The binder covers a patch of a Bacillus lipoprotein where helices bearing charged and aromatic side chains meet a set of loops with several hydrophobic ones. No binding was measured, and every structure and outcome here is a computed prediction.

Target sequence: MKRKLLTALTCGTLLLSMAACSSNEKPAAESKPKQEEKVQEKPKVQTIQKQQKDSYVVSEDDLSKAAQSIGEIQNEQTINDMMIHMSFQKLIFNGNNLHVLGTRDVGRFQMTKENIQYLKNNLNVINNDERQKYESILNKWYDGNFESAVEDYSEIHYLRSGKKLSVEGSKLAKKTDSDEKEFILHFFGQEGLDIHNKEWRHGEL

Starting minibinder, 74 residues: NKELDRLRAQARALIKEVEVANEKEKDIVRRQLLRVYIDAIEVISLGPSVTEEEAKYYKKRLQELIDDFAEKTR

Predicted starting complex, target first:
Amino acid sequence: MKRKLLTALTCGTLLLSMAACSSNEKPAAESKPKQEEKVQEKPKVQTIQKQQKDSYVVSEDDLSKAAQSIGEIQNEQTINDMMIHMSFQKLIFNGNNLHVLGTRDVGRFQMTKENIQYLKNNLNVINNDERQKYESILNKWYDGNFESAVEDYSEIHYLRSGKKLSVEGSKLAKKTDSDEKEFILHFFGQEGLDIHNKEWRHGEL
Amino acid sequence: NKELDRLRAQARALIKEVEVANEKEKDIVRRQLLRVYIDAIEVISLGPSVTEEEAKYYKKRLQELIDDFAEKTR
Repeated sequence: MKRKLLTALTCGTLLLSMAACSSNEKPAAESKPKQEEKVQEKPKVQTIQKQQKDSYVVSEDDLSKAAQSIGEIQNEQTINDMMIHMSFQKLIFNGNNLHVLGTRDVGRFQMTKENIQYLKNNLNVINNDERQKYESILNKWYDGNFESAVEDYSEIHYLRSGKKLSVEGSKLAKKTDSDEKEFILHFFGQEGLDIHNKEWRHGEL
Repeated sequence: NKELDRLRAQARALIKEVEVANEKEKDIVRRQLLRVYIDAIEVISLGPSVTEEEAKYYKKRLQELIDDFAEKTR
């Protein structure tokens, strides 16, 4: 009835939008506008613009390595598990920086932009309203925003188990920069630290 | 602690599976063990019902299993 007419108007509006953006997907219009000069300067001080926060762009090779390391994303559980494992880099568990249940060769997953992007690229395996919650967290992390890392872990835990972490029993806290550096060096070596400093901060770890 | 006993049993079963697994199967078992690891850390470190003495006992037992798995997949 009225909804049918509104749907038709929406379709018309959508066509205009699609003609403006979707059909231009082939043009390399995003061909790295002349922003190169600003990128090579890298001094954060002169740019408050957000694209300058880390400037690192995940390459195809980076994504290939992430896919090789993480493997096929089969379902929501895989995404959830990977987000938990990557978050160990940002969190202290009951005062333990390196986690006493060490797994030398069982697999560790660094919090890298390519790992985050790989998970984001596979969110379509989540066929319910929860997808948006995962995407929201991954978008924050991709932008280098880990201020809510403890709350993010609680949300991922709830998504996984249907049970809320006990706030009073929780001994979960965000790592300091020193703790995170120790964690990266321990599990990923100098190569891991070099990746971190390239992708996120200006070499501050 | 019933949950930690269950997680230990699950880890032991996975380690038995890895002894006869091919390379693809080892990867599946590794992912399942990583999930057991997540659950155990949450119960031991974040759970309200685990005493300090229990945490010490289960950390040791689970660490032994993880080390055994790592040895078998080296």

The binder's helix 2 supplies most of the interface, running from target Glu72 past His85 and Arg160 to Phe93. Helix 3 lies against the target loop spanning Leu101 to Val106. Each mutant is made from, and compared with, the best design so far, which I'll call the working design.

## Mutant 1: L46E

Now, when it comes to L46E, predicted binding gets much worse. Binder Leu46, at the end of helix 2, rests against target Phe93, Leu165, Lys171 and Leu172. With glutamate there, the model cannot place the binder reliably. The likely problem is putting a charge into largely hydrophobic surroundings, even with a lysine nearby.

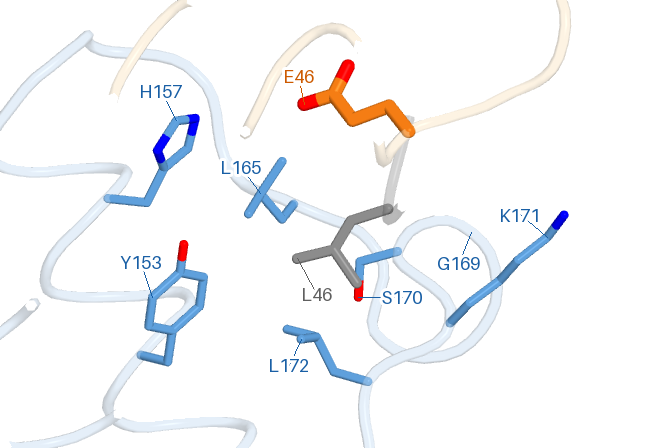
L46E is shown with the old side chain in gray, the new one in orange, and target residues including Leu165, Lys171 and Leu172 in blue. Only one of the repeated predictions is pictured each time, with dashes for its possible hydrogen bonds; a bond that most other predictions lack is treated as absent in the text.

## Mutant 2: I41M

The verdict on I41M is sharply reduced predicted binding. Binder Ile41, on helix 2, contacts target Phe93 and Leu101, whereas the methionine mutant has no dependable bound position. Both side chains are hydrophobic, so the compact, branched shape of isoleucine probably matters.

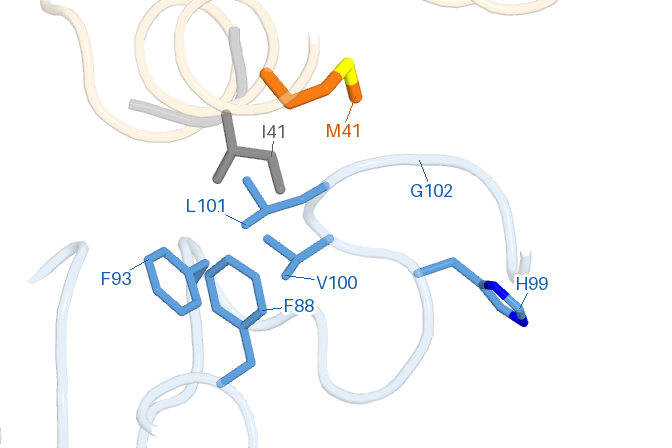
I41M is shown beside target Phe88, Phe93 and Leu101.

## Mutant 3: I66T

Per the model, binding after I66T falls far below that of the working design. Binder Ile66, on helix 3, leans on target Leu101 and Thr103, and no trustworthy complex emerges after the swap. Threonine keeps the branching but is smaller and more polar, suggesting that this loop needs nonpolar cover.

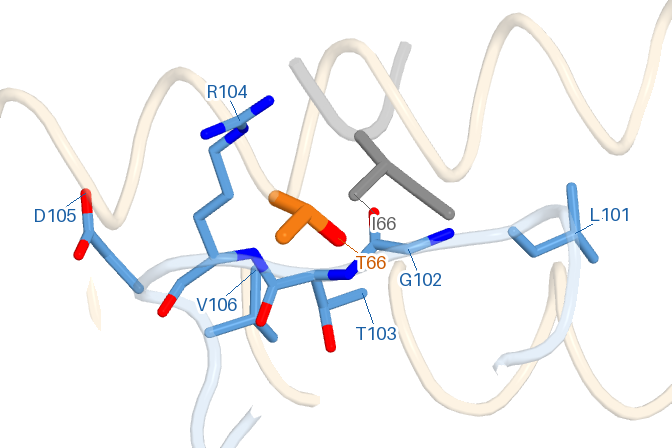
I66T is laid onto the earlier design's pose, near target Leu101, Thr103 and Val106.

## Mutant 4: E42L

Here the mutation is E42L, and predicted binding is essentially unaffected. Binder Glu42, on helix 2, hydrogen-bonds to target Tyr153 and His157, while leucine only grazes them. Those bonds may gain little over the ones glutamate could make with water. The working design keeps Glu42.

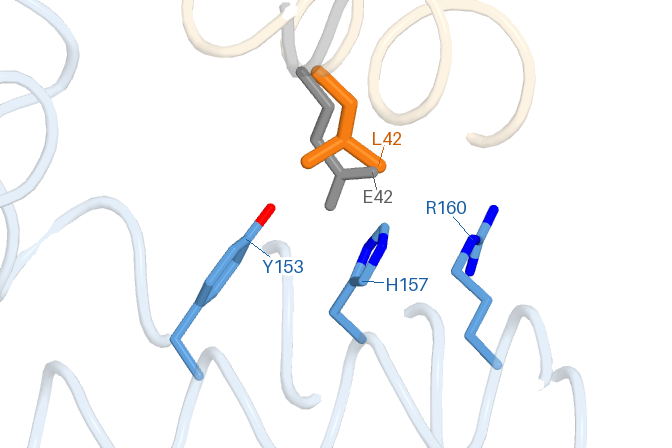
E42L is shown with target Tyr153, His157 and Arg160.

## Mutant 5: R35S

When it comes to R35S, predicted binding gets much better. Binder Arg35, on helix 2, lies against target Gln77 but puts its positive charge close to target Arg160. Serine instead hydrogen-bonds to Gln77, Asp81 and Arg160, and its backbone also bonds to Arg160. The gain plausibly comes from replacing charge repulsion with a small polar group that fits.

The binder also shifts: its Ser45 backbone bonds to target Asn94, its Lys59 meets target Leu101, and its Leu34 leaves target Val106. R35S joins the working design.

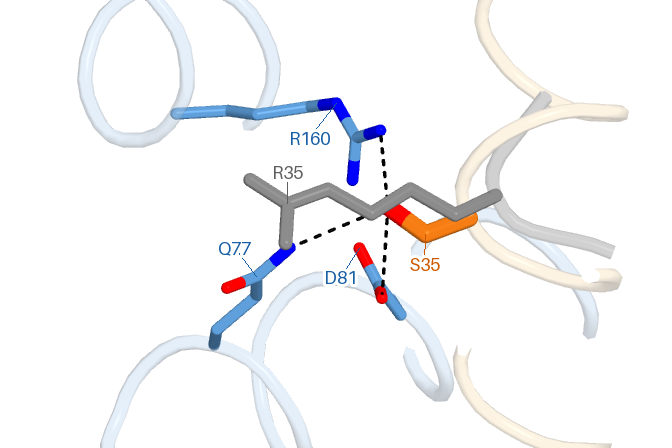
R35S is shown with target Gln77, Asp81 and Arg160.

## Mutant 6: I38D

The verdict on I38D is a large loss of predicted binding. Binder Ile38 sits midway along helix 2, nestled among target Asp81, Ile84, His85 and Arg160. The aspartate mutant cannot be positioned with confidence, probably because it gives up nonpolar packing and brings a negative charge next to Asp81.

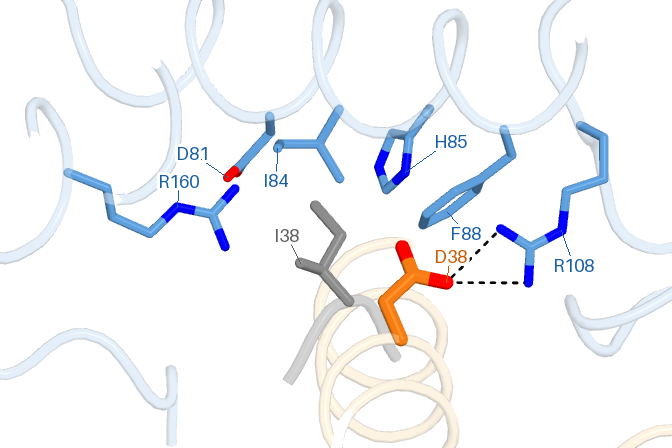
I38D is shown among target Asp81, Ile84, His85 and Arg160.

## Mutant 7: I38Y

Per the model, I38Y sends binding steeply downward. The isoleucine's fit against target Ile84 and His85 gives way to an uncertain placement of the whole binder. Tyrosine offers plenty of nonpolar surface, so my inference is that the site also restricts size and shape.

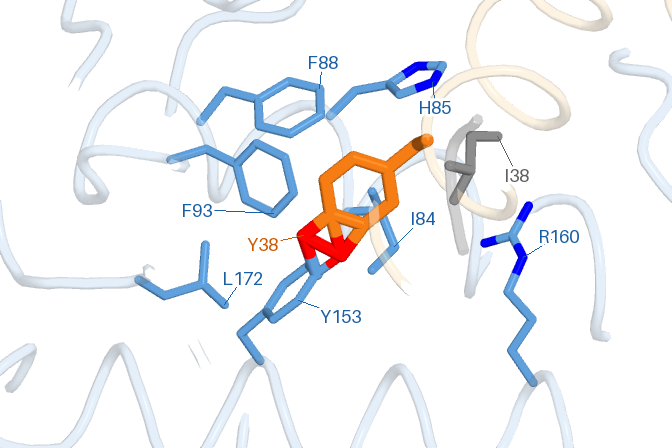
I38Y is shown with target Ile84, His85, Phe88 and Tyr153.

## Mutant 8: I41R

Here we look at I41R, which greatly diminishes predicted binding. In the working design, binder Ile41 now touches target Phe88 as well as Phe93 and Leu101. Arginine yields no convincing complex, presumably because a long, charged side chain is a poor match for that hydrophobic cluster.

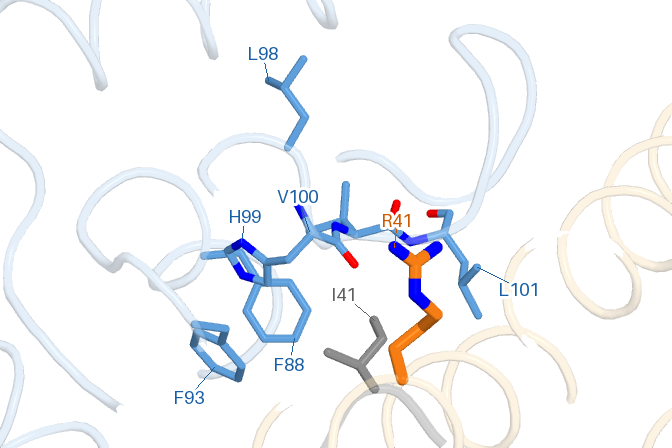
I41R is laid onto the earlier design's pose, beside target Phe88, Phe93 and Leu101.

## Mutant 9: I41L

Now, with I41L, predicted binding gets worse. Leucine keeps target Phe88 and picks up His99, but loses Phe93 and Leu101. Elsewhere, binder Glu42 settles against target His157 and binder Ser45 bonds to His99, while the binder's Leu34 backbone loses its bond to target His85. Even an isomer falls short, which again points to side-chain shape, and Ile41 stays.

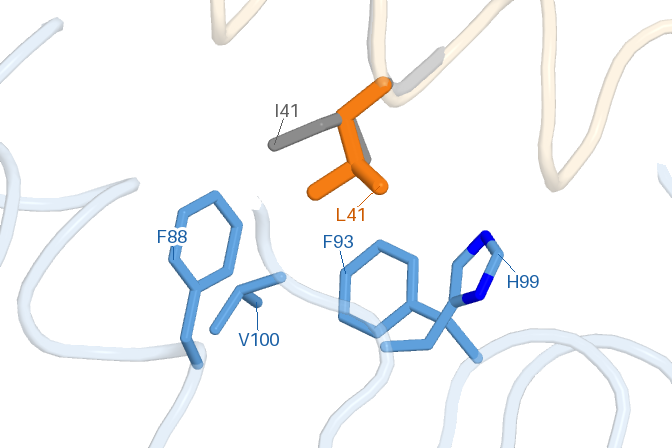
I41L is shown near target Phe88, Phe93 and His99, with the old binder laid onto the new pose.

## Mutant 10: S45K

The verdict on S45K is much weaker predicted binding. Binder Ser45, late in helix 2, touches target Phe93 and bonds through its backbone to Asn94. Lysine leaves no reliable structure to inspect, though a flexible, charged side chain may be hard to accommodate against this loop.

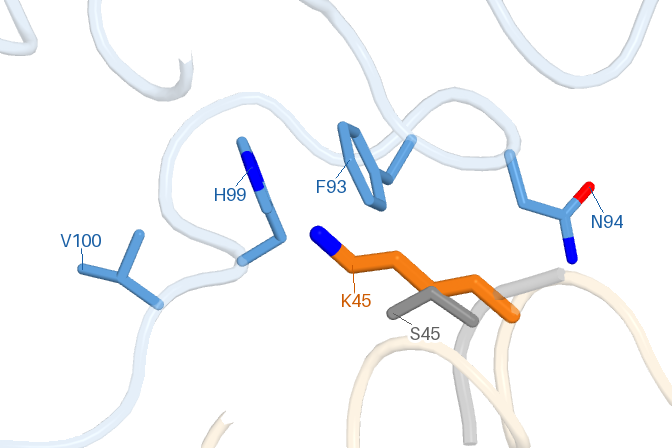
S45K is laid onto the earlier design's pose, near target Phe93, Asn94 and His99.

## Mutant 11: S45Y

Per the model, binding after S45Y moves upward. Tyrosine retains the contact with target Phe93 and the backbone bond to Asn94, and also reaches Asn96 and His99. Binder Leu34 regains target Val106 too. A flat ring seems to cover this loop in a way that neither serine nor lysine can. S45Y is carried forward alongside R35S.

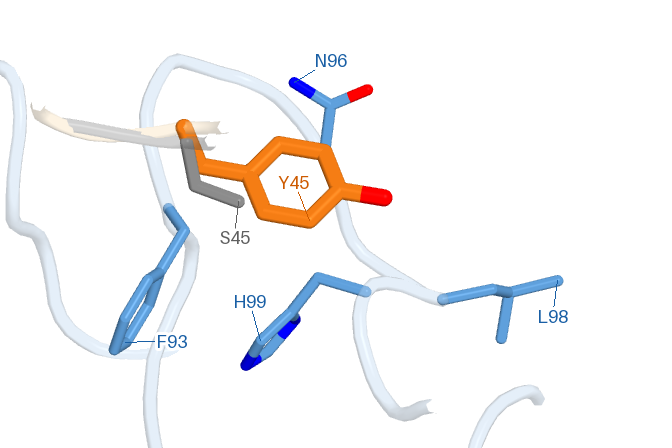
S45Y is shown near target Phe93, Asn96 and His99, with the old binder laid onto the new pose.

## Mutant 12: R74F

Here R74F is examined, and predicted binding is about the same. Binder Arg74, the C-terminal residue, has no consistent target contact. Phenylalanine reaches target Asp105 and Val106, while binder Glu42 loses its packing against target Tyr153. A contact from a potentially mobile chain end may be worth little, and the mutation is not kept.

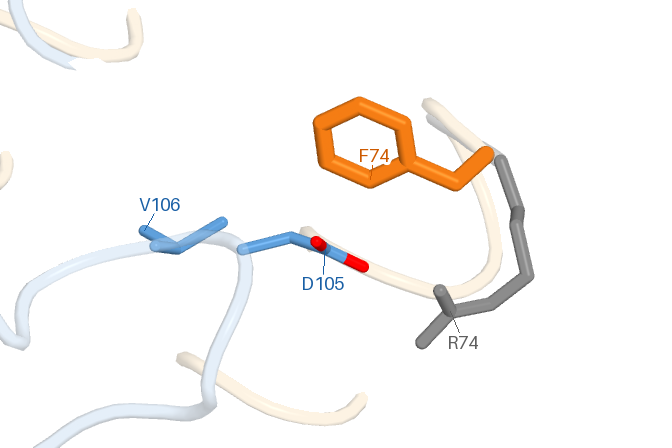
R74F is shown with target Asp105 and Val106.

## Mutant 13: I28Q

When it comes to I28Q, predicted binding stays roughly where it was. Binder Ile28, on helix 2, makes no lasting contact, and glutamine merely brushes target Gln74. The position appears too peripheral to contribute much, so Ile28 remains.

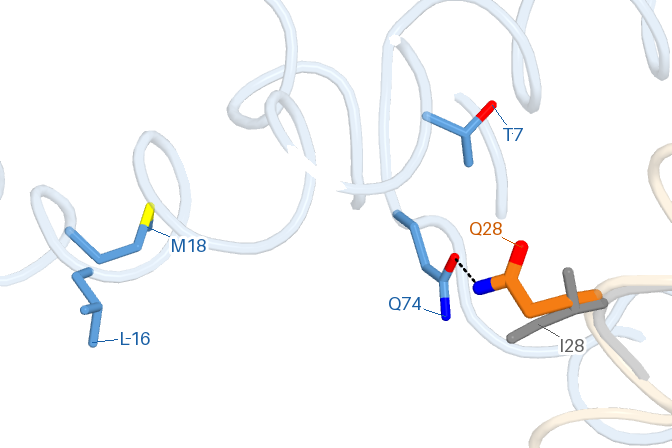
I28Q is shown with target residues including Gln74.

## Mutant 14: R31Q

The verdict on R31Q is improved predicted binding. Binder Arg31, on helix 2, lies against target Glu72 and hydrogen-bonds to its backbone. Glutamine keeps that bond and adds one to target Thr78, perhaps because a shorter, neutral amide better matches the spacing of these partners.

Binder Glu42 loses its packing with target Tyr153, and binder Lys59 loses a bond to the backbone of target Leu98, apparently at tolerable cost. R31Q enters the working design.

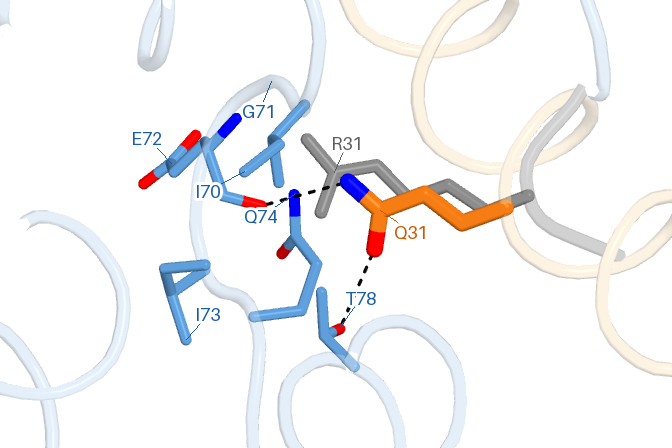
R31Q is shown with target Ile70, Glu72 and Thr78.

## Mutant 15: E42M

Per the model, E42M moves binding neither clearly up nor down. Methionine trades the glutamate's hydrogen bonds to target Tyr153 and His157 for packing against His157. Together with E42L, this suggests that those bonds are dispensable. Glu42 is retained.

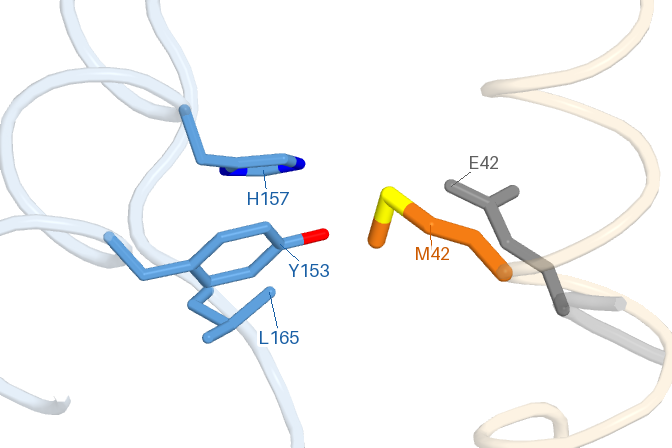
E42M is shown with target Tyr153, His157 and Leu165.

## Mutant 16: I38W

Here the mutation is I38W, and predicted binding is greatly diminished. Tryptophan still meets target Ile84 and Arg160, reaches Phe88 and His157, and hydrogen-bonds to Tyr153. However, it gives up Asp81 and His85, and binder Ser35 loses its bond to Asp81. The bulky ring seems to gain its contacts at the expense of a better fit, so Ile38 stays.

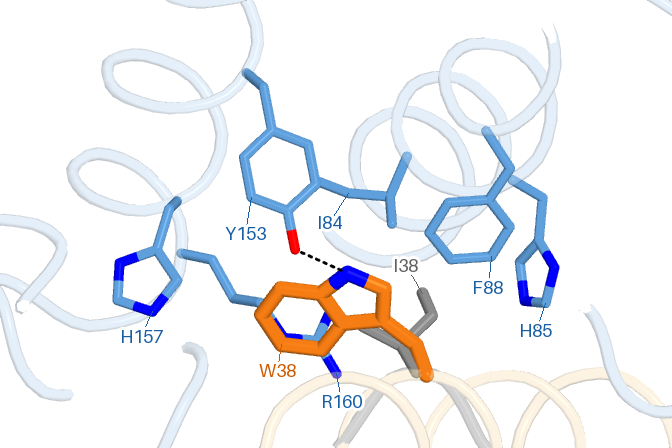
I38W is shown near target Ile84, Phe88 and Tyr153, with the old binder laid onto the new pose.

## Mutant 17: D39P

Now, as for D39P, predicted binding gets far worse. Binder Asp39 forms a salt bridge with target Arg160, and the proline mutant has no well-defined bound arrangement. Proline removes the charge and probably distorts helix 2, and this mutant cannot separate those effects.

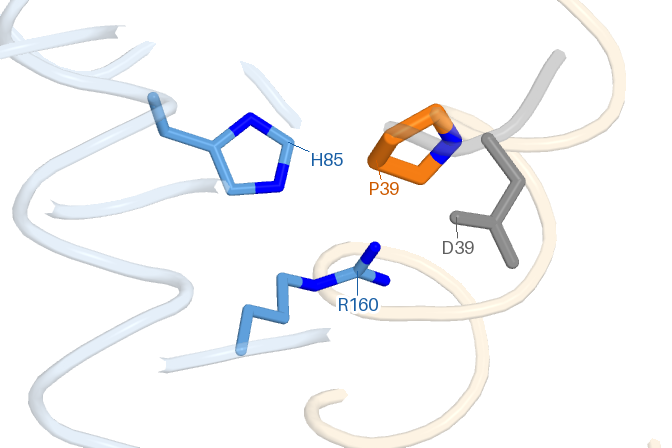
D39P is laid onto the earlier design's pose, beside target His85 and Arg160.

## What this target wants

The best design of the series carries R31Q, R35S and S45Y. Its interface is modelled with confidence, and it is predicted to bind far better than the start.

Final sequence: NKELDRLRAQARALIKEVEVANEKEKDIVRQQLLSVYIDAIEVIYLGPSVTEEEAKYYKKRLQELIDDFAEKTR

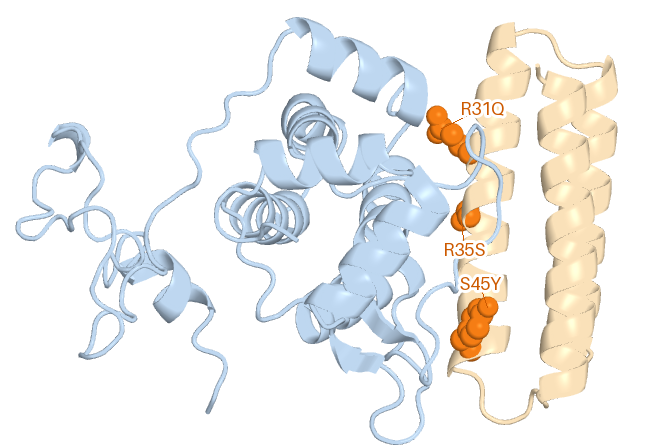
The whole final complex is shown with the target in pale blue, the binder in pale orange, and the side chains from R31Q, R35S and S45Y as orange spheres.

The predictions favor a closely fitted hydrophobic face on the binder: Ile38 against target Ile84 and His85, Ile41 against Phe88, Phe93 and Leu101, Leu46 against Phe93 and Leu165, and Ile66 over the loop at Gly102 and Val106. An aromatic ring at binder position 45 extends that face toward target Asn96 and His99.

On the polar side, they favor neutral hydrogen-bonding residues, with binder Gln31 facing target Glu72 and Thr78, and the small Ser35 facing Gln77, Asp81 and Arg160. Binder Asp39 provides a complementary charge for Arg160. Binder positions 28, 42 and 74 tolerate the substitutions tried, without clear benefit.

The predictions argue against arginine at binder position 35, proline at 39, aromatic bulk at 38, and even conservative replacements for Ile41. They also disfavor the charged or polar substitutions tried at 38, 41, 46 and 66, along with lysine at 45.